# Designing a minibinder for peptide methionine sulfoxide reductase

The target was peptide methionine sulfoxide reductase from Pseudomonadota.

Target sequence: MRSTCENVDGNGDFETALDALPSGYSEGVYQGRRYGVSVRRSDDGRRNSLFARELAGADIVSFNMYRLGSGNTSLKPCEMSTEKVIDFVRGFRLLGRKSS

Starting binder sequence: SRVEREIRRLLAAVVYFLSEVSDKRIKAARIAIKFILNFYPEDMSKDEIKKMKRLLRDITNILKEPKDDKKLEMIEEVKRIINQ

Modelled complex:
């Protein structure tokens, strides 16, 4: 049983995937299901927020991420596990590029 | 504006979640309102913030209501507030 919530300090894979998402609203696929994703970033780049919903279901993902001094980050899921948020961001693929 | 469209899209998600009476969907609607309040406060008027706080309170009360027919009535009021 996972007994600790893992803080995402220095997790470049998650941060890289999050930074690659466009600000504002986008649509894509996660685990074969369509999601709409809203990303908001503060002007100084220190706060990154995401809300995603399954378009044909009831799943959601929501979190805020703060970039701290030293290069560390603080990930704050909204009423869900850190693992859920990380898995979503790493596995979500945008539809904006032509798939064919 | 782009922010106004994003807030409307999030509110549409609230209406979508509340299309069925279930605790999972009501909680998802609440999280969407929390997102608006936490991440767009500088883009809303004081009246809009008050409206979002009322929605948050009303949705929380829906979760506390034990009777599904009462939940449905409360949900219709929430939808009415969103659509005005």

All structures and binding effects described here were predicted by computation, and none was measured in an experiment.

## 1. p.Arg9Met and p.Ile31Met

Computed binding went down when p.Arg9Met and p.Ile31Met were made in the starting binder, which remained the template, the design on which the next mutant was built. In helix 1, Met9 lay against target Tyr25, as arginine had. In helix 2, Met31 kept isoleucine's contacts with target Ile60, Cys78 and Glu79 but lost target Phe51, while binder Phe35 gained target Ser38. Flexible methionine may have fitted less well than a branched side chain, although neither replacement was tested alone.

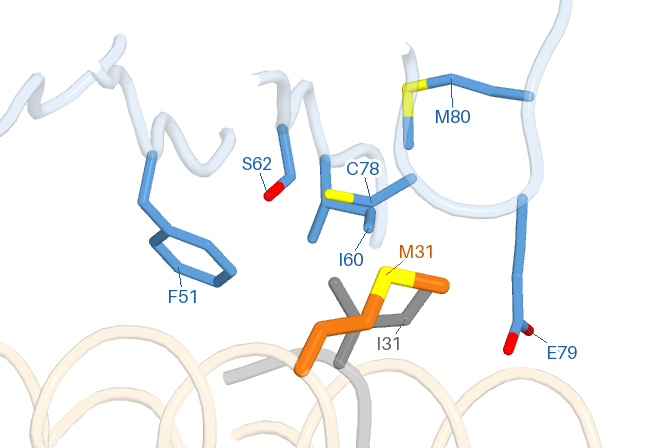
The p.Ile31Met site, with the old side chain in gray, the new one in orange, and target residues including Phe51, Ile60, Cys78 and Glu79 in blue. Throughout, dashed lines are the polar contacts of just the one model drawn; a bond that most other predictions lack is treated as absent in the text.

## 2. p.Phe17Leu and p.Ile31Val

The pair p.Phe17Leu and p.Ile31Val was predicted to be advantageous, and both entered the template. In helix 1, Phe17 had touched target Arg53, Ala58 and Ile60, whereas leucine reached only Ala58. Val31, branched like isoleucine but smaller, still met target Phe51, Ile60, Cys78 and Glu79. Smaller hydrophobic side chains may have let the helices settle more comfortably, but the contacts did not explain the gain, and neither replacement could be credited separately.

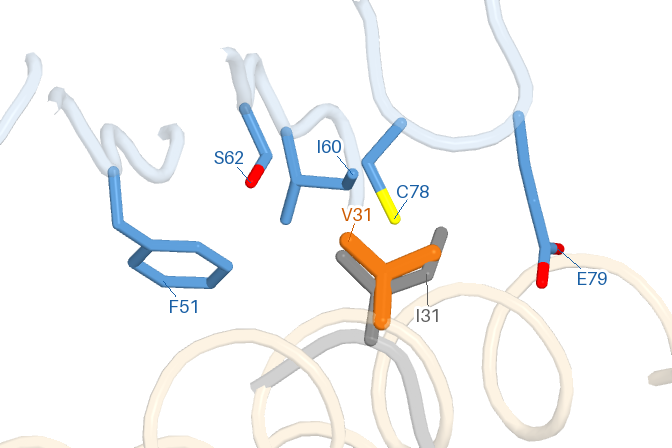
Binder p.Ile31Val among target Phe51, Ile60, Ser62, Cys78 and Glu79.

## 3. p.Ala13Met

With p.Ala13Met, computed binding fell sharply below that of the template. Ala13, in helix 1, had rested against target Arg53, and methionine extended to target Phe51 as well. Binder Glu6 gained a hydrogen bond to target Ser38, but binder Tyr16 no longer packed against target Gly57. The longer side chain probably crowded the space between the helix and the target strand, at a cost that its added contact could not repay.

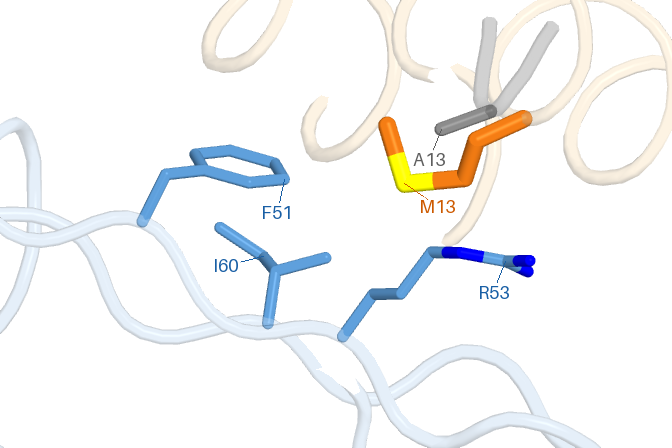
Binder p.Ala13Met beside target Phe51, Arg53 and Ile60.

## 4. p.Tyr16Gln and p.Arg25Lys

Together, p.Tyr16Gln and p.Arg25Lys were expected to hurt badly and were not kept. Tyr16, in helix 1, had leaned on the target loop at Gly57 and hydrogen-bonded to its backbone. Glutamine bonded to target Arg53 instead. In helix 2, Lys25 only grazed target Ala58, where arginine had made firmer contact, and binder Lys24 lost that alanine too. Both helices thus gave up contact with the same loop, a plausible reason for the combined loss.

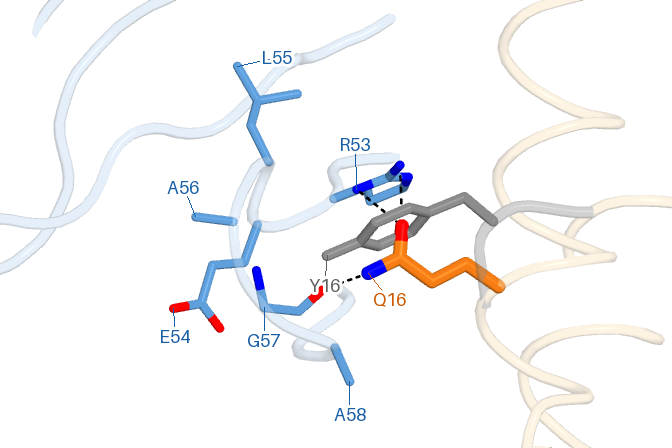
Binder p.Tyr16Gln and the target segment from Arg53 to Ala58.

## 5. p.Lys34Leu

The replacement p.Lys34Leu was predicted to be damaging, so the template kept its lysine. Lys34, in helix 2, had formed a salt bridge with target Glu79. Uncharged leucine could not, and it made only glancing contact with target Cys78 and Glu79. This mutant alone could not distinguish the cost of losing an ion pair from that of leaving a hydrophobic group poorly buried beside an acidic residue.

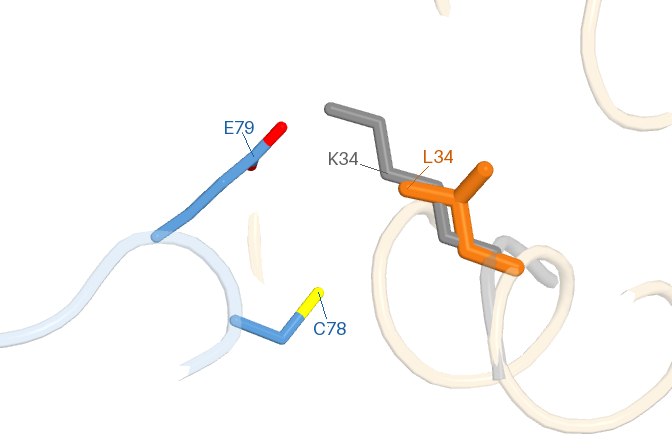
Binder p.Lys34Leu next to target Cys78 and Glu79.

## 6. p.Arg9Met and p.Tyr16Glu

Combining p.Arg9Met with p.Tyr16Glu lowered computed binding, and the template stood. Met9 again preserved the contact with target Tyr25. Glu16 lay against target Arg53, without tyrosine's hold on target Gly57. Elsewhere, binder Glu6 and Leu17 gained target Gly24 and Arg53, respectively, while binder Ala13 lost Arg53 and binder Val31 lost target Glu79. An acid near arginine might seem attractive, but it apparently did not offset the lost contacts. The share due to Met9 remained unknown.

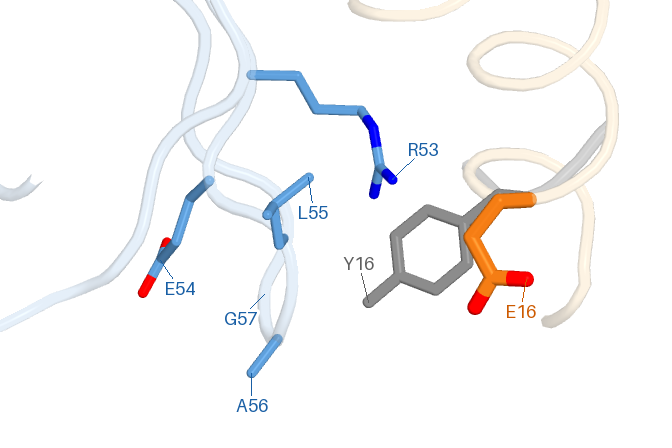
Binder p.Tyr16Glu with target residues Arg53 through Gly57.

## 7. p.Ala13Gly

Computed binding went up with p.Ala13Gly, and this mutant became the template. Lacking alanine's methyl group, position 13 only brushed target Arg53, but binder Tyr16 and Leu17 both came into contact with that arginine. Glycine usually destabilizes a helix, yet here it may have allowed its neighbors a closer approach. That reading also fitted the poor result with methionine at the same position.

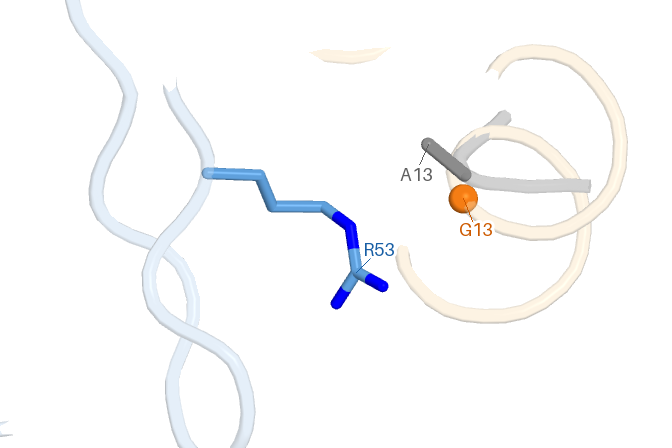
Binder p.Ala13Gly opposite target Arg53.

## 8. p.Arg9Phe

The prediction for p.Arg9Phe was strongly damaging, and arginine stayed. Arg9 had lain against target Tyr25, and phenylalanine added target Gly36 and Ser38. Binder Glu6 gained contact with target Gly24, and new hydrogen bonds joined binder Tyr16 to the backbone of target Ala56 and binder Tyr40 to target Ser38. Binder Lys24, however, lost target Ala58. These changes did not readily explain so large a drop, a reminder that added contacts need not improve a design.

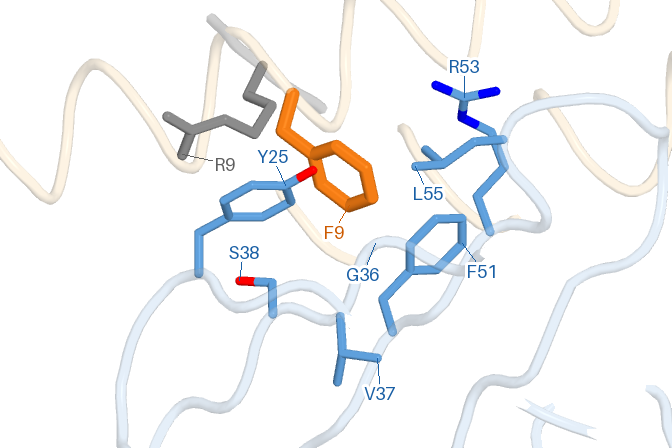
Binder p.Arg9Phe amid target residues including Tyr25, Gly36, Ser38 and Phe51.

## 9. p.Glu6His and p.Tyr16Leu

A mutant carrying p.Glu6His and p.Tyr16Leu showed a steep fall in computed binding and was set aside. In helix 1, His6 met target Gly24 and Tyr25, where glutamate had only skimmed Gly24. Leu16 scarcely reached target Arg53 and lost both the packing and the backbone hydrogen bond at target Gly57. Binder Lys24 also lost target Ala58, while binder Phe35 gained target Ser38. Removing tyrosine's ring and hydroxyl was a plausible cause, but histidine could have contributed too.

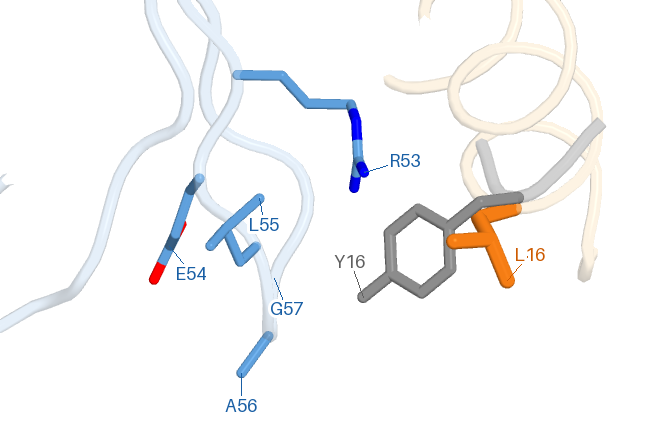
Binder p.Tyr16Leu alongside the target stretch from Arg53 to Gly57.

## 10. p.Val3Ile

The conservative replacement p.Val3Ile was predicted to be tolerated, with no clear gain, and the template retained valine. Near the start of helix 1, either side chain made only marginal contact with target Arg40. An extra carbon at the rim of the interface probably had little surface to bury.

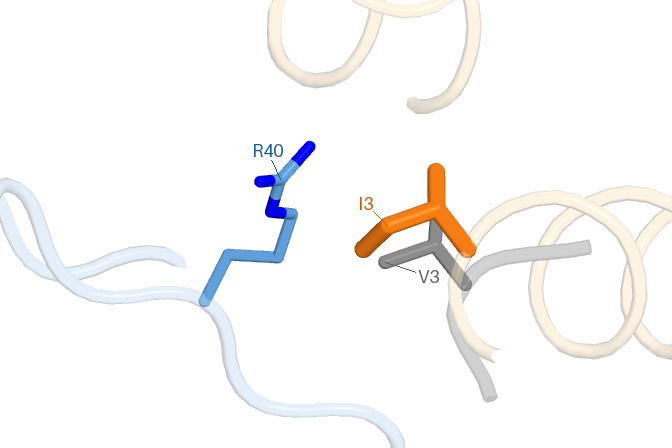
Binder p.Val3Ile near target Arg40.

## 11. p.Glu6Lys

Reversing a charge through p.Glu6Lys was expected to hurt greatly, so glutamate remained. Glu6 had only a faint contact with target Gly24, and lysine found no stable partner. Binder Tyr16 lost target Arg53, while binder Phe35 gained target Ser38. Direct contacts at position 6 explained little. One possibility was electrostatic, since a target face bearing Arg40, Arg47 and Arg53 might favor an acid over another positive charge.

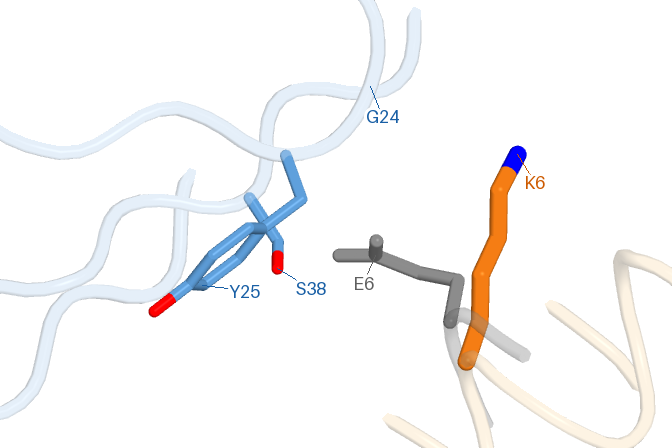
Binder p.Glu6Lys with target Gly24, Tyr25 and Ser38.

## 12. p.Ala28Leu and p.Phe39Gln

Computed binding dropped far below the template's with p.Ala28Leu and p.Phe39Gln, and neither helix 2 replacement was retained. Leu28 touched target Ile60, as alanine had. Phe39 had covered target Arg47, Ser49 and Asn64; glutamine hydrogen-bonded to these and added a backbone hydrogen bond with target Arg40.

In helix 1, however, binder Tyr16 lost target Arg53 and its hydrogen bond to target Gly57, and binder Leu17 shifted from Arg53 to target Ile60. Extra bulk at position 28 may have disturbed these neighbors, though the paired replacements left the cause unresolved.

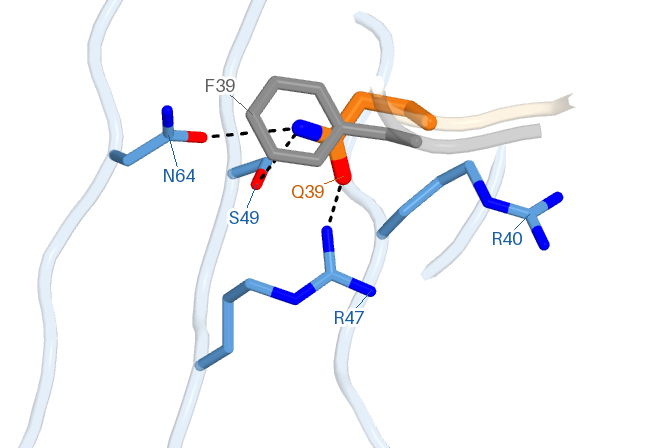
Binder p.Phe39Gln among target Arg40, Arg47, Ser49 and Asn64.

## 13. p.Phe39Ser

On its own, p.Phe39Ser was expected to help, and it was carried into the template. Serine gave up the ring's contacts with target Arg47, Ser49 and Asn64, instead nestling against target Arg40 and forming a backbone hydrogen bond with it. Binder Phe35 also gained target Ser38. A small polar residue seemed to suit this polar patch better than an aromatic ring. Glutamine had also bonded with Arg40, but its greater length or the accompanying Leu28 may have outweighed any benefit.

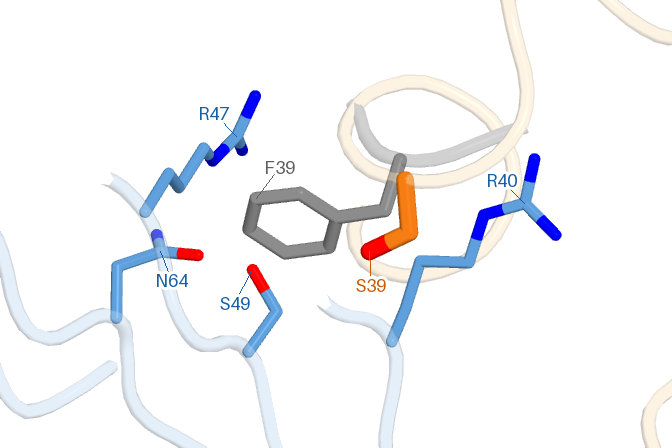
Binder p.Phe39Ser facing target Arg40, Arg47, Ser49 and Asn64.

## 14. p.Phe35Thr

After p.Phe35Thr, computed binding went down, and the template kept phenylalanine. From helix 2, its ring had spread across target strand residues Ser38, Ser49, Leu50 and Phe51. Threonine retained only Phe51 and added a hydrogen bond to target Ser62. Binder Lys34 gained target Cys78, but binder Val31 lost target Phe51 and binder Ser39 no longer packed against target Arg40. The new polar bond apparently could not replace broad aromatic coverage.

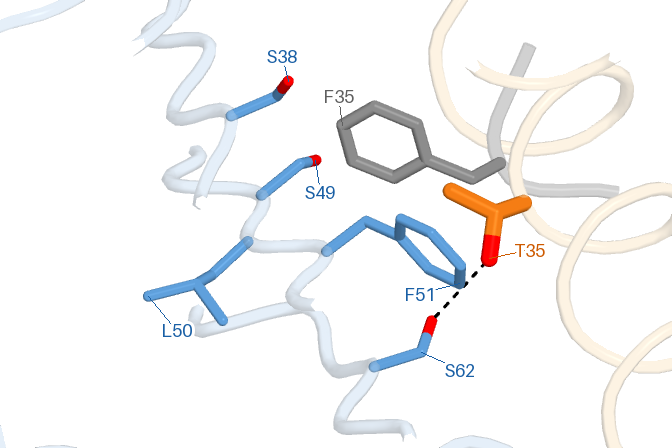
Binder p.Phe35Thr with target Ser38, Ser49, Leu50, Phe51 and Ser62.

## 15. p.Lys34Gln

Computed binding was essentially unchanged by p.Lys34Gln, which was not adopted. Glutamine lost the salt bridge to target Glu79 and made no lasting target contact, while binder Val31 lost target Cys78. The bridge therefore appeared dispensable. The earlier penalty for leucine more likely reflected a hydrophobic side chain at a site better suited to a polar one.

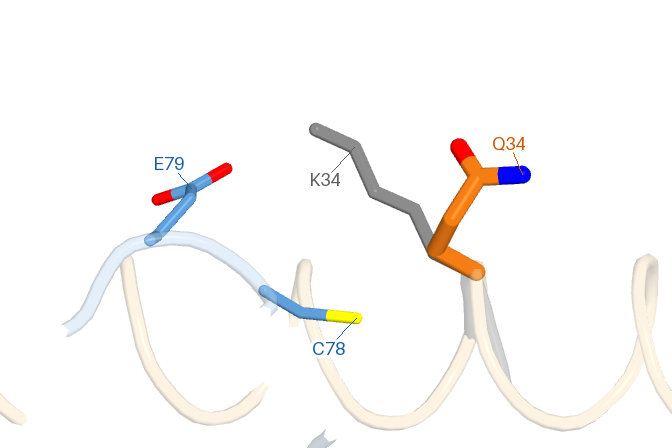
Binder p.Lys34Gln beside target Cys78 and Glu79.

## 16. p.Arg54Lys

The binder replacement p.Arg54Lys was predicted to be neutral, leaving the template as it was. Neither side chain at this helix 3 position engaged the target consistently, and the positive charge was conserved, which probably accounted for the lack of effect.

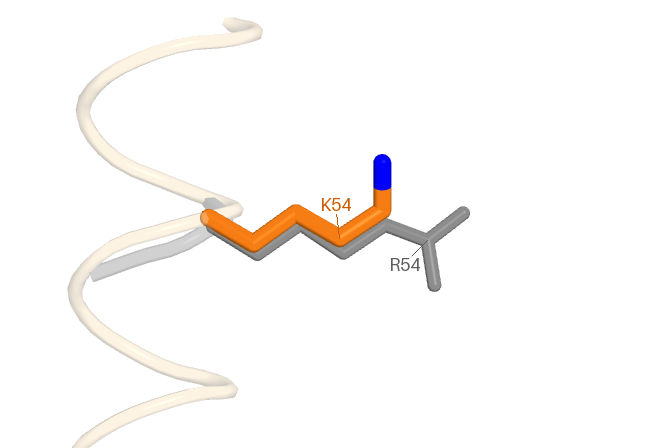
Binder p.Arg54Lys, with no target residue close enough to be drawn.

## The resulting design

The best design was mutant 13, which carried p.Ala13Gly, p.Phe17Leu, p.Ile31Val and p.Phe39Ser. Its computed binding was far better than that of the starting binder, and its interface was predicted with confidence.

Final binder sequence: SRVEREIRRLLAGVVYLLSEVSDKRIKAARVAIKFILNSYPEDMSKDEIKKMKRLLRDITNILKEPKDDKKLEMIEEVKRIINQ

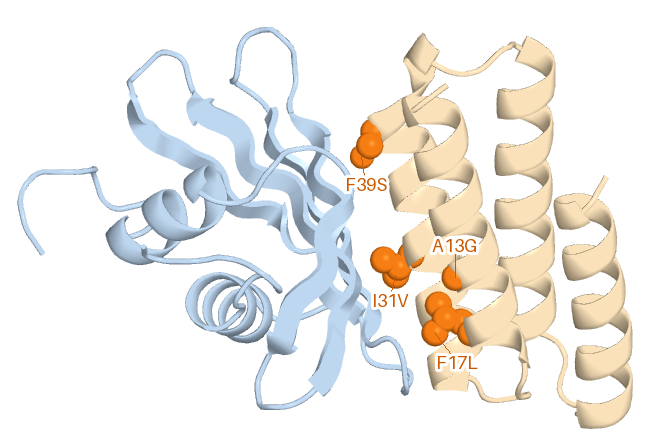
The whole final complex, with the target in pale blue, the binder in pale orange, and side chains that differ from the start as orange spheres.

## What the predictions favored for this target

The predictions favored a hydrophobic center of well-fitted side chains. Binder Leu10, Val31, Ala32 and Phe35 gathered around target Phe51, while binder Ala28 and Val31 met target Ile60. An aromatic ring did better than threonine at position 35, and Leu17 and Val31 were favored as a pair. Every retained replacement made a side chain smaller, most instructively at position 13, where glycine helped and methionine hurt greatly.

Around this center, the favored binder held the target's Gly57 and Ala58 loop through Tyr16, Leu17, Lys24 and Arg25. All mutants lacking Tyr16 fared worse, although each carried another replacement. Small, polar Ser39 joined binder Tyr40 and acidic Asp43 around target Arg40. Binder Arg30 and Lys34 paired with target Glu79, though a neutral polar residue sufficed at position 34. Glutamate remained the preferred residue at binder position 6, and arginine at position 9.

The binder changes to avoid, according to the predictions, were lysine at position 6, phenylalanine at 9, bulk at 13, leucine at 34, loss of the ring at 35 and, less certainly, loss of tyrosine at 16.